# Designing a minibinder for a DUF433 protein

How does a small protein grip a surface where oily and charged groups sit side by side? The target, a DUF433 domain-containing protein from Planctomycetia, presents exposed tryptophans among acidic helix residues and arginine-bearing loops. Covering such a surface shields nonpolar atoms from water, but it can also strip water from charges that then need partners.

Target sequence: MSTTLETTLVRTPDTCGGRLRIDGTRMTVGHIVWLTRQGLSAEQIVEQHPQRTLGEIHTVLAWYYDHREAFDAEMAEDNECDEAAARQWADKAS

Starting binder sequence: GKKFSADQAQFAIDFIMENFGVDDEEEAKEVALEIAANAEDEKTSSTTVRRFRSLSSPMQEMIKSFGEYLKQ

The two are predicted to dock like this:
């Protein structure tokens, strides 16, 4: 017999730029990874984001540790895209 | 003060929701206001301000400009 986790990670083209996120939220996997790199425990992440649960955070981290190299490359590409979009935004704001 | 189109404001809101892990637009505006109030204070070390400082210069300028716009 098998069971499934309660937490689903999804990509939706028009939500968060298609980035991997916790289903039903705008909490991306990339942001949770960033928080852990700042030294936050899962408990501390939930304290700062009380709508999240420990099960959600641990699901994200388990997925990330199984996909680290590819996902780190994705996050670097996402940062480059965000920077380019912010430059375009600044041109319109002037 | 700085002028913003509806499209520019929405882009800043969406960017903040995605990069600061917030689920609604009013919370994103609160993030922008926190940054505008605290980005220049070396002693501020909240996770929000640390996330802001980790962003590239164009991203920082966008968020600061939006926060200043909201203060008006």
């Amino acid at each position: 017999m098998s069971t499934t986790l309660e937490t689903t990670l999804v990509r939706t083209p028009d939500t968060c730029g298609g980035r991997l996120r916790i289903d039903g939220t705008r909490m991306t996997v990339g942001h949770i990874v960033w928080l852990t790199r700042q030294g936050l425990s899962a408990e501390q992440i939930v304290e700062q984001h009380p709508q999240r649960t420990l099960g959600e955070i641990h699901t994200v981290l388990a997925w990330y540790y199984d996909h680290r190299e590819a996902f780190d490359a994705e996050m670097a590409e996402d940062n480059e895209c965000d920077e380019a979009a912010a430059r375009q935004w600044a041109d319109k704001a002037s | 003060g700085k002028k913003f189109s509806a499209d520019q404001a929405q882009f800043a809101i969406d960017f903040i929701m995605e990069n600061f892990g917030v689920d609604d637009e009013e919370e994103a505006k609160e993030v922008a206001l926190e940054i505008a109030a605290n980005a220049e204070d070396e002693k501020t070390s909240s996770t929000t301000v640390r996330r802001f400082r980790s962003l590239s210069s164009p991203m920082q300028e966008m968020i600061k400009s939006f926060g200043e716009y909201l203060k008006q």

All structures here are modeled, and every effect on binding is a prediction drawn from them, not a measurement. Each round mutates the binder and is compared with the parent sequence, the best design up to that point.

## Round 1: What does F20E do?

It is predicted to diminish binding. The binder's F20, in helix 1, only grazes the target's H31 and H49, and glutamate does little more. The binder's D23 also trades its salt bridge with target R52 for one with target R26. An unpaired charge may suit this spot less than an aromatic ring. The parent sequence stays.

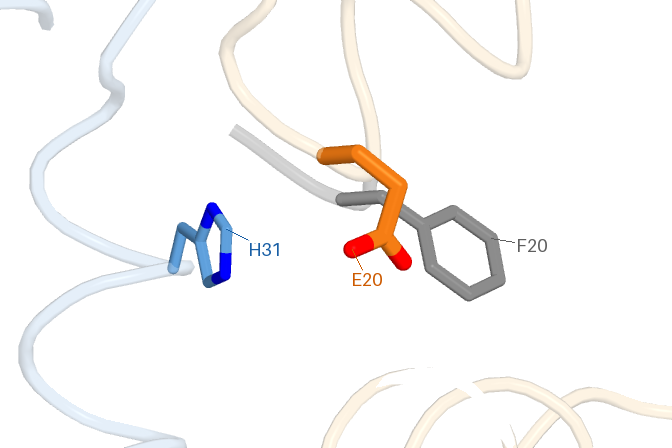
F20E beside target H31, with the old side chain in gray, the new one in orange and target residues in blue. Throughout, dashed lines are the polar contacts of just the one model drawn; the text counts only contacts that most of the models share.

## Round 2: How does V22L fare?

The mutation is predicted to be harmless, with no clear gain, and is not kept. Valine and leucine at this loop position both just brush the target's R26, so the extra carbon seems to find nothing more to cover.

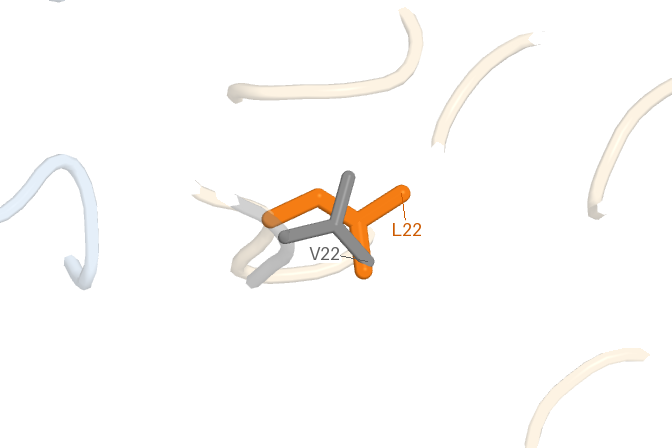
V22L, with no target residue near enough to draw.

## Round 3: What comes of combining D14E, F20I and G21K?

Together they are predicted to be harmful and are dropped. The original residues, in helix 1 and the following loop, lightly touch the target around R26, M27, H31 and H49. None of the replacements holds a steady contact, and the binder adopts a different pose. Losing glycine's flexibility could contribute, but no mutation is isolated.

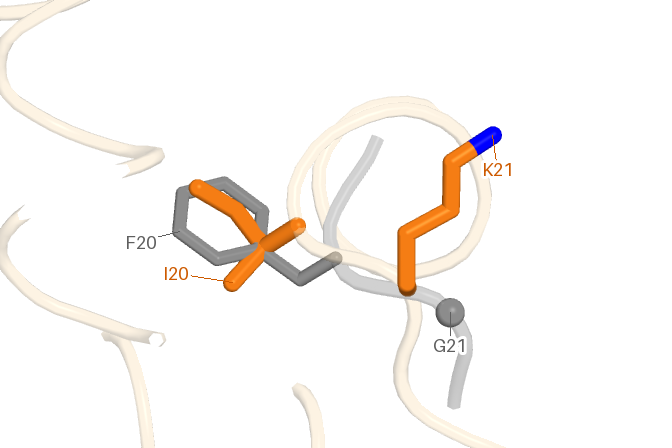
G21K and F20I, with the old binder laid onto the new pose and no target residue near enough to draw.

## Round 4: What about F11L, E18N and M62L?

This set is predicted to diminish binding. In helix 1, L11 still rests on the target's W89 but misses A85, which phenylalanine covers. The binder's N18 gives up the salt bridge and packing with target R19, while hydrogen bonding to the backbone of target G17. In helix 4, L62 meets target W89 as methionine does. Thinner coverage may be the cost, and the parent sequence stands.

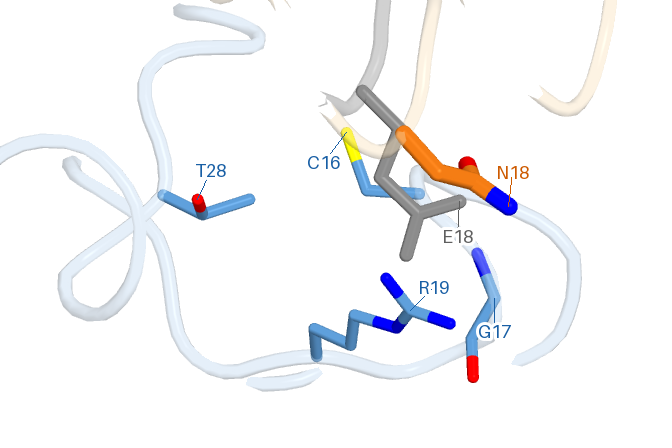
E18N among target C16, G17, R19 and T28.

## Round 5: What happens with E18L?

Leucine is predicted to boost binding. The binder's E18 packs against the target's C16 and R19 and forms a salt bridge with that arginine, but it also lies near the like charge of target D82. Leucine keeps the packing and carries no charge. Relief from repulsion, and from partly burying a carboxylate, plausibly outweighs the lost bridge. E18L joins the parent sequence.

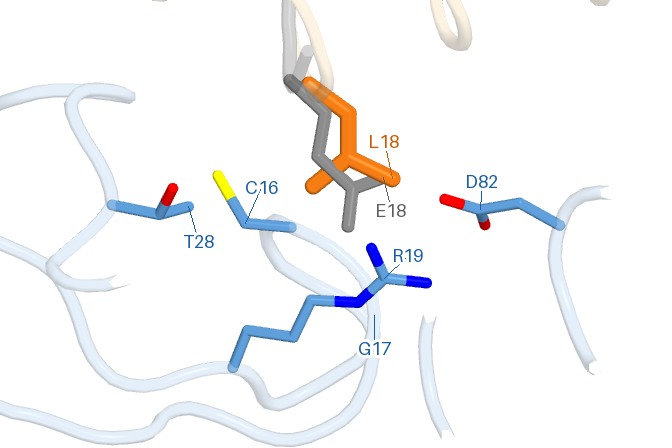
E18L near target C16, G17, R19, T28 and D82.

## Round 6: What is the effect of E27K?

Predicted binding is essentially unchanged. Neither residue at this helix 2 position makes steady contact with the target, which probably explains why reversing the charge matters so little. The mutation is not carried forward.

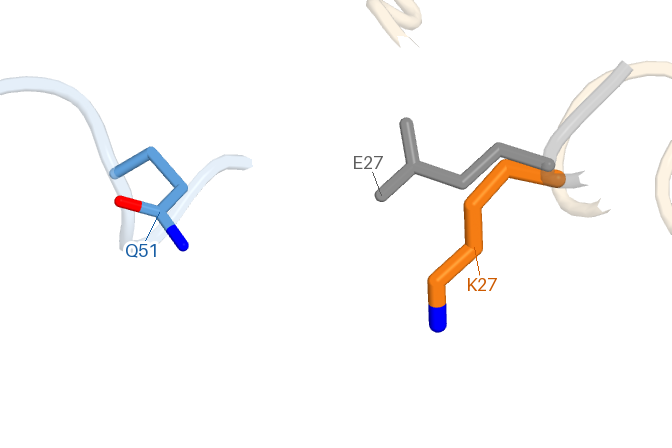
E27K with target Q51.

## Round 7: How does M59R turn out?

It is predicted to be very harmful and is discarded. The binder's M59, in helix 4, lies against the target's N79, D82, E83 and A86. Arginine hydrogen bonds to N79 and packs against the others, yet forms no salt bridge with either acid. The binder's L18 also loses target C16. A bulky charge left unpaired may be costly here, even among acidic neighbors.

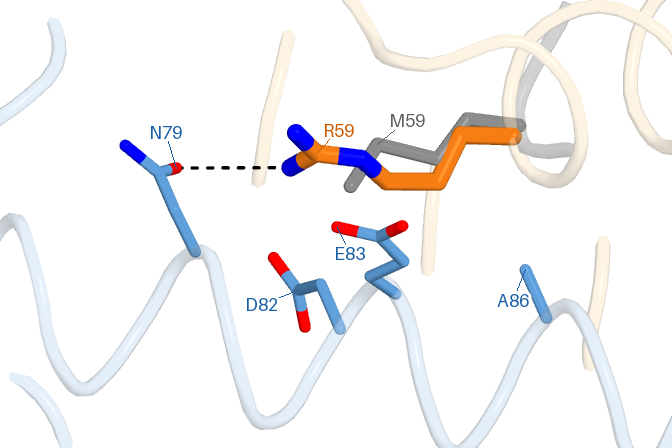
M59R against target N79, D82, E83 and A86.

## Round 8: What do L18D, F20L and R51L do together?

They are predicted to diminish binding sharply, so none is kept. The binder's D18 gains a hydrogen bond to the backbone of target C16 and a salt bridge with target R26, but stops packing on target R19. L20 barely reaches target H31, and L51, in helix 3, leaves target W34 for L35. The new polar bonds seem not to repay the losses, though the blame cannot be divided.

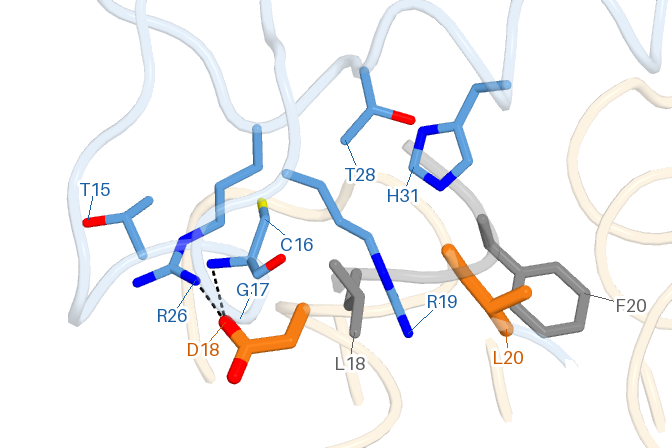
L18D and F20L among target residues including C16, R19, R26 and H31.

## Round 9: What follows from T47A?

Alanine is predicted to be harmful. The binder's T47, in helix 3, packs against the target's Q48 and hydrogen bonds to it. Alanine retains some packing but loses the bond, and is probably too small to offer anything in exchange. Threonine stays for this round.

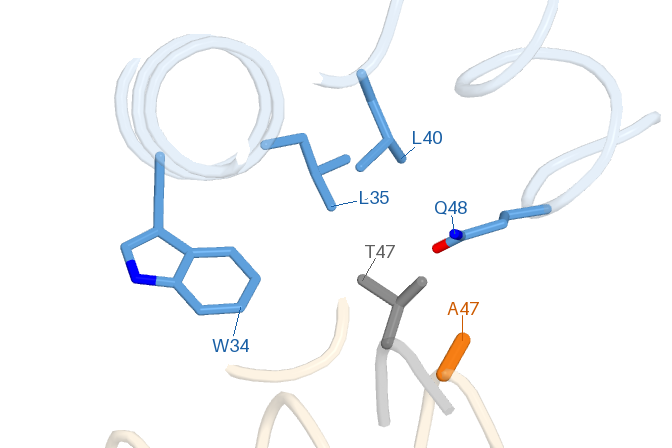
T47A facing target W34, L35, L40 and Q48.

## Round 10: How do N19R, D23F and R50A fare?

A large drop in binding is predicted, and the set is rejected. The binder's new R19, in helix 1, forms a salt bridge with target D82, but approaches the target's own R19 and loses the backbone hydrogen bond to target H31. In the loop, F23 forfeits aspartate's salt bridge with target R52 and hydrogen bond to the backbone of target R26. Binder position 50, in helix 3, remains marginal. Repulsion and lost polar pairings are both plausible causes.

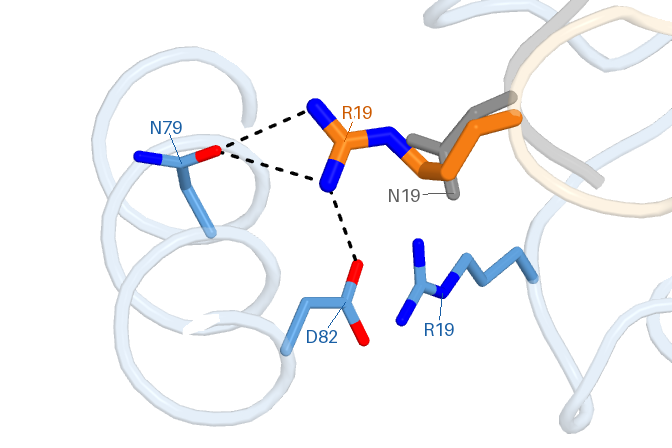
N19R near target R19, N79 and D82.

## Round 11: What about F20Y, E27L and R50L?

The combination is predicted to be very harmful. The binder's Y20 grazes the target's H31 and H49 as phenylalanine does, its L27 has no steady partner, and its L50 only skims target W34. These contacts do not explain so large an effect. The parent sequence is retained.

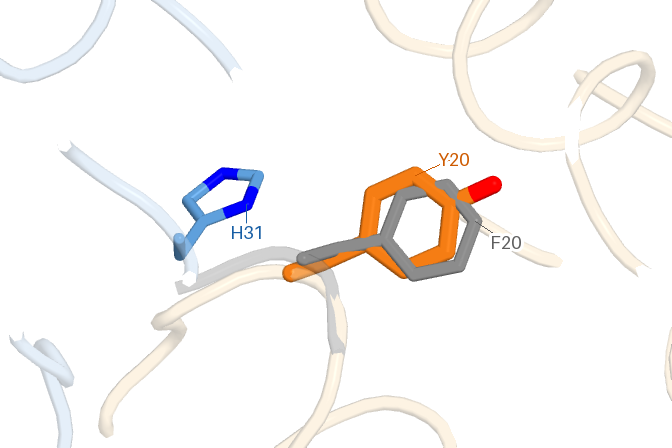
F20Y beside target H31.

## Round 12: What results from F15N, L18E and S56A?

The trio is predicted to be harmless, though no improvement, and is not adopted. The binder's N15, in helix 1, loses packing on target D82, and its loop residue A56 loosens from target E83. Its E18 regains the salt bridge with target R19, now near the like charge of target D14. Given round 5, offsetting effects are possible, perhaps including a new hydrogen bond between binder N19 and target R19.

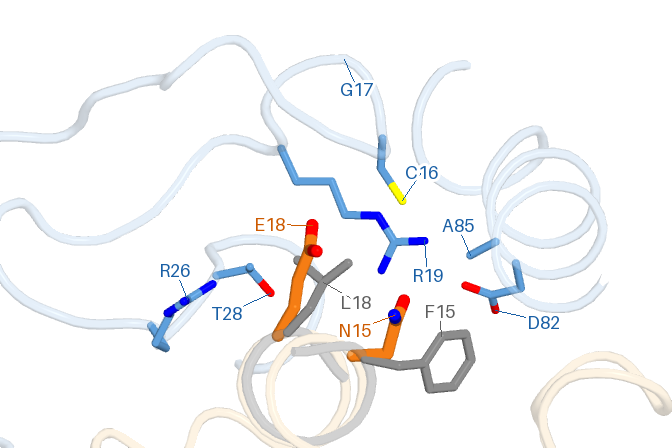
L18E and F15N among target residues including C16, R19, D82 and A85.

## Round 13: What does Q8N do?

This mutation is predicted to diminish binding. The binder's Q8, in helix 1, makes a backbone hydrogen bond to the target's W89, whereas asparagine scarcely touches that residue. Shortening the side chain may alter how the helix sits against the tryptophan. Glutamine remains.

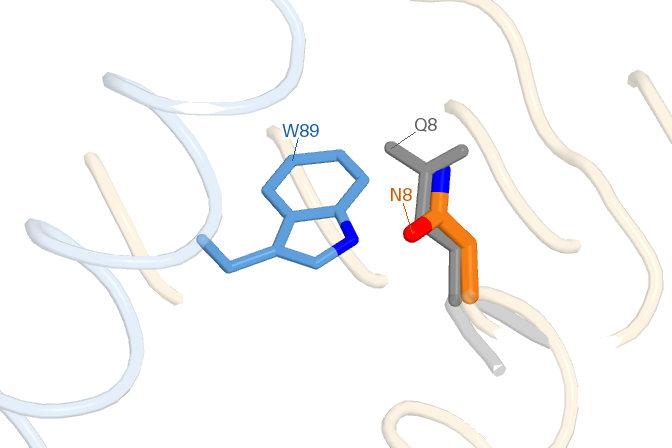
Q8N beside target W89.

## Round 14: How do F11H, F20I and E27Q turn out?

Predicted binding falls steeply, and all are dropped. The binder's H11 makes no steady contact where phenylalanine covers target A85 and W89. Its I20 gains a backbone hydrogen bond to target H31, but its N19 loses the bonds to target H31 and D82. Binder Q27 stays clear of the interface. Uncovering the tryptophan is a likely contributor, although it is not tested alone.

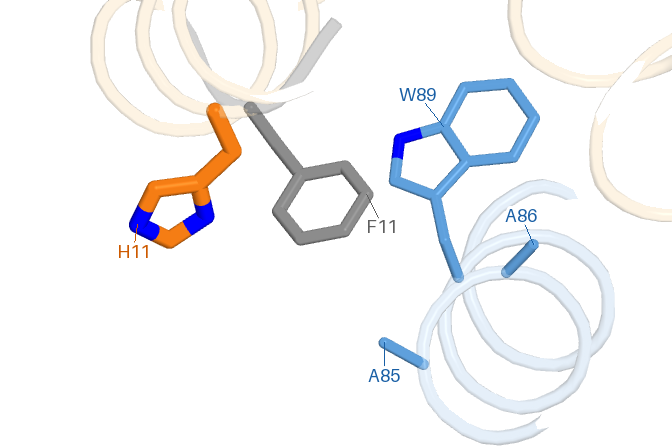
F11H near target A85, A86 and W89.

## Round 15: What comes of F11E, V22N and P58Q?

These mutations are predicted to be harmful. The binder's E11 keeps target W89 and forms a salt bridge with target K92, but leaves target A85. In helix 4, Q58 only brushes target A86 and R87, where proline packs. Binder N22 grazes target R26 as valine does. Weaker nonpolar packing may outweigh the new bridge, and the parent sequence holds.

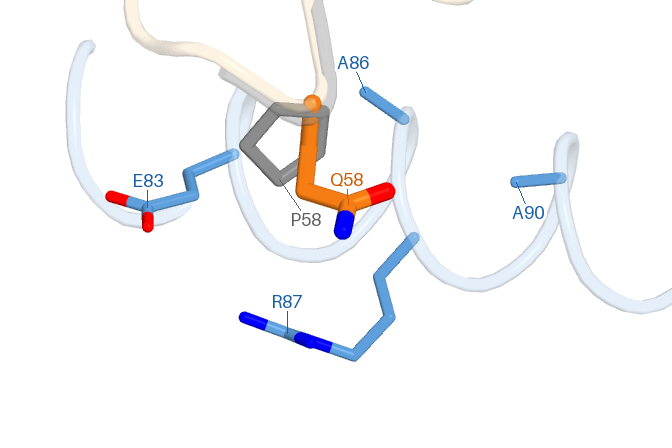
P58Q near target E83, A86, R87 and A90.

## Round 16: What happens with R50H?

Histidine is predicted to diminish binding and is not kept. Both side chains barely reach the target's W34 and Q38. The binder's M59 loses contact with target N79, but that also occurs in round 12 without a net penalty, so the contacts offer no clear explanation.

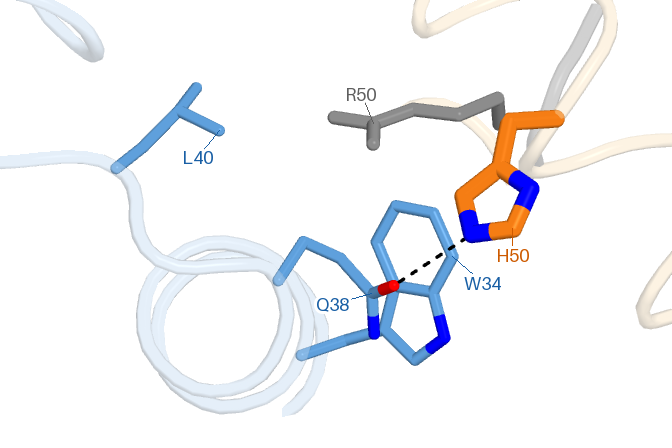
R50H near target W34, Q38 and L40.

## Round 17: What do N19Q, T47I and M59A do together?

They are predicted to be helpful, and all enter the parent sequence. The binder's Q19 preserves asparagine's hydrogen bonds to target H31 and D82. Its I47 gives up the hydrogen bond to target Q48 but packs across target W34, L35, Q38, L40 and Q48. Binder A59 withdraws from the acidic patch and only grazes target A86. Isoleucine's broader nonpolar contact is an appealing explanation, but no variant isolates it.

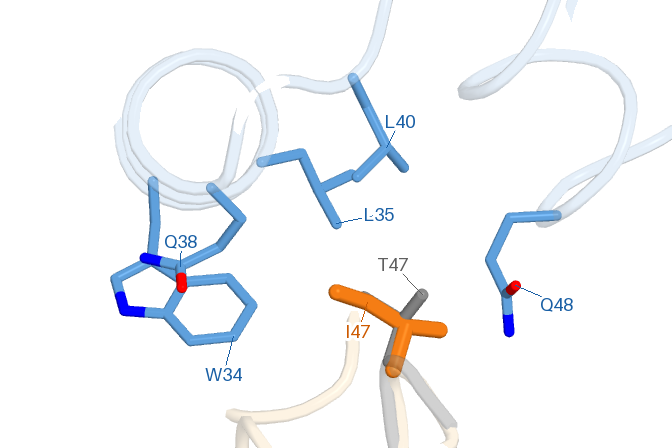
T47I against target W34, L35, Q38, L40 and Q48.

## Round 18: How does R50Q fare?

Glutamine is predicted to leave binding about the same. Like arginine, it only skims the target's W34 and Q38, suggesting that a positive charge is dispensable here. The parent sequence is unchanged.

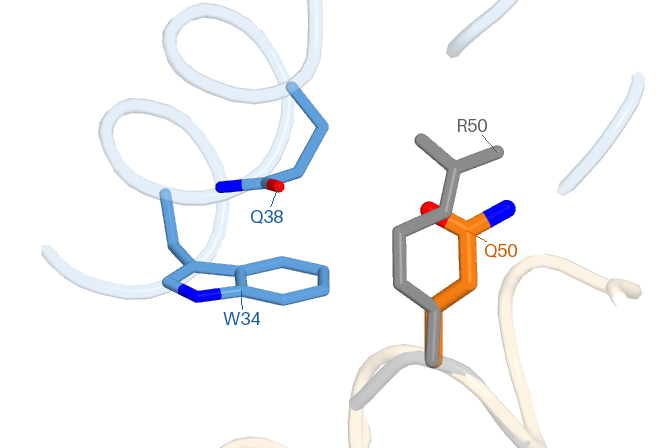
R50Q near target W34 and Q38.

## Which design comes out best?

The design from round 17, carrying E18L, N19Q, T47I and M59A, is predicted to bind far better than the start, and its interface is modeled with confidence.

Final binder sequence: GKKFSADQAQFAIDFIMLQFGVDDEEEAKEVALEIAANAEDEKTSSITVRRFRSLSSPAQEMIKSFGEYLKQ

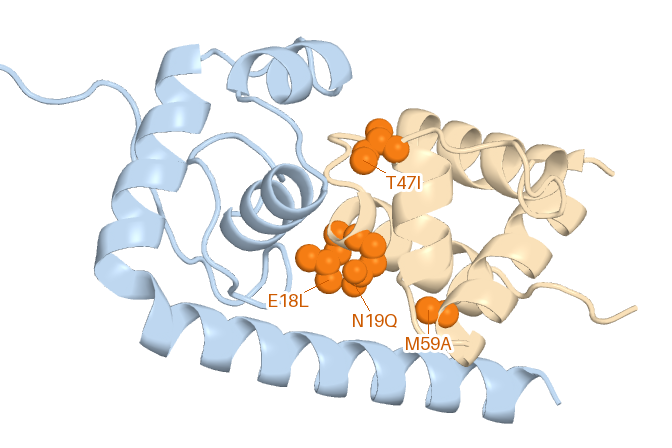
The final complex, with the target in pale blue, the binder in pale orange and side chains that differ from the start as orange spheres.

## What does this target want from a binder?

The predictions favor nonpolar cover around both target tryptophans. The binder's F4, Q8, F11 and M62 surround target W89, with P58 nearby on target A86 and R87. Glutamine is preferred to asparagine at binder position 8, and every set replacing F11 fares worse. The binder's I47, R51 and S54 cover target W34, where a branched nonpolar residue at 47 appears to fit well and alanine falls short.

Near the target's C16 and R19, the models favor leucine at binder position 18. They retain a neutral amide at 19 for hydrogen bonding with target H31 and D82, phenylalanine at 20, and aspartate at 23 to pair with target R52. Alanine is accommodated at binder position 59, at least alongside the other round 17 mutations.

The predictions argue against arginine at binder position 59, glutamate at 20 and histidine at 50. More broadly, they discourage giving up packing just to gain a salt bridge, or placing a charge without considering all of its neighbors.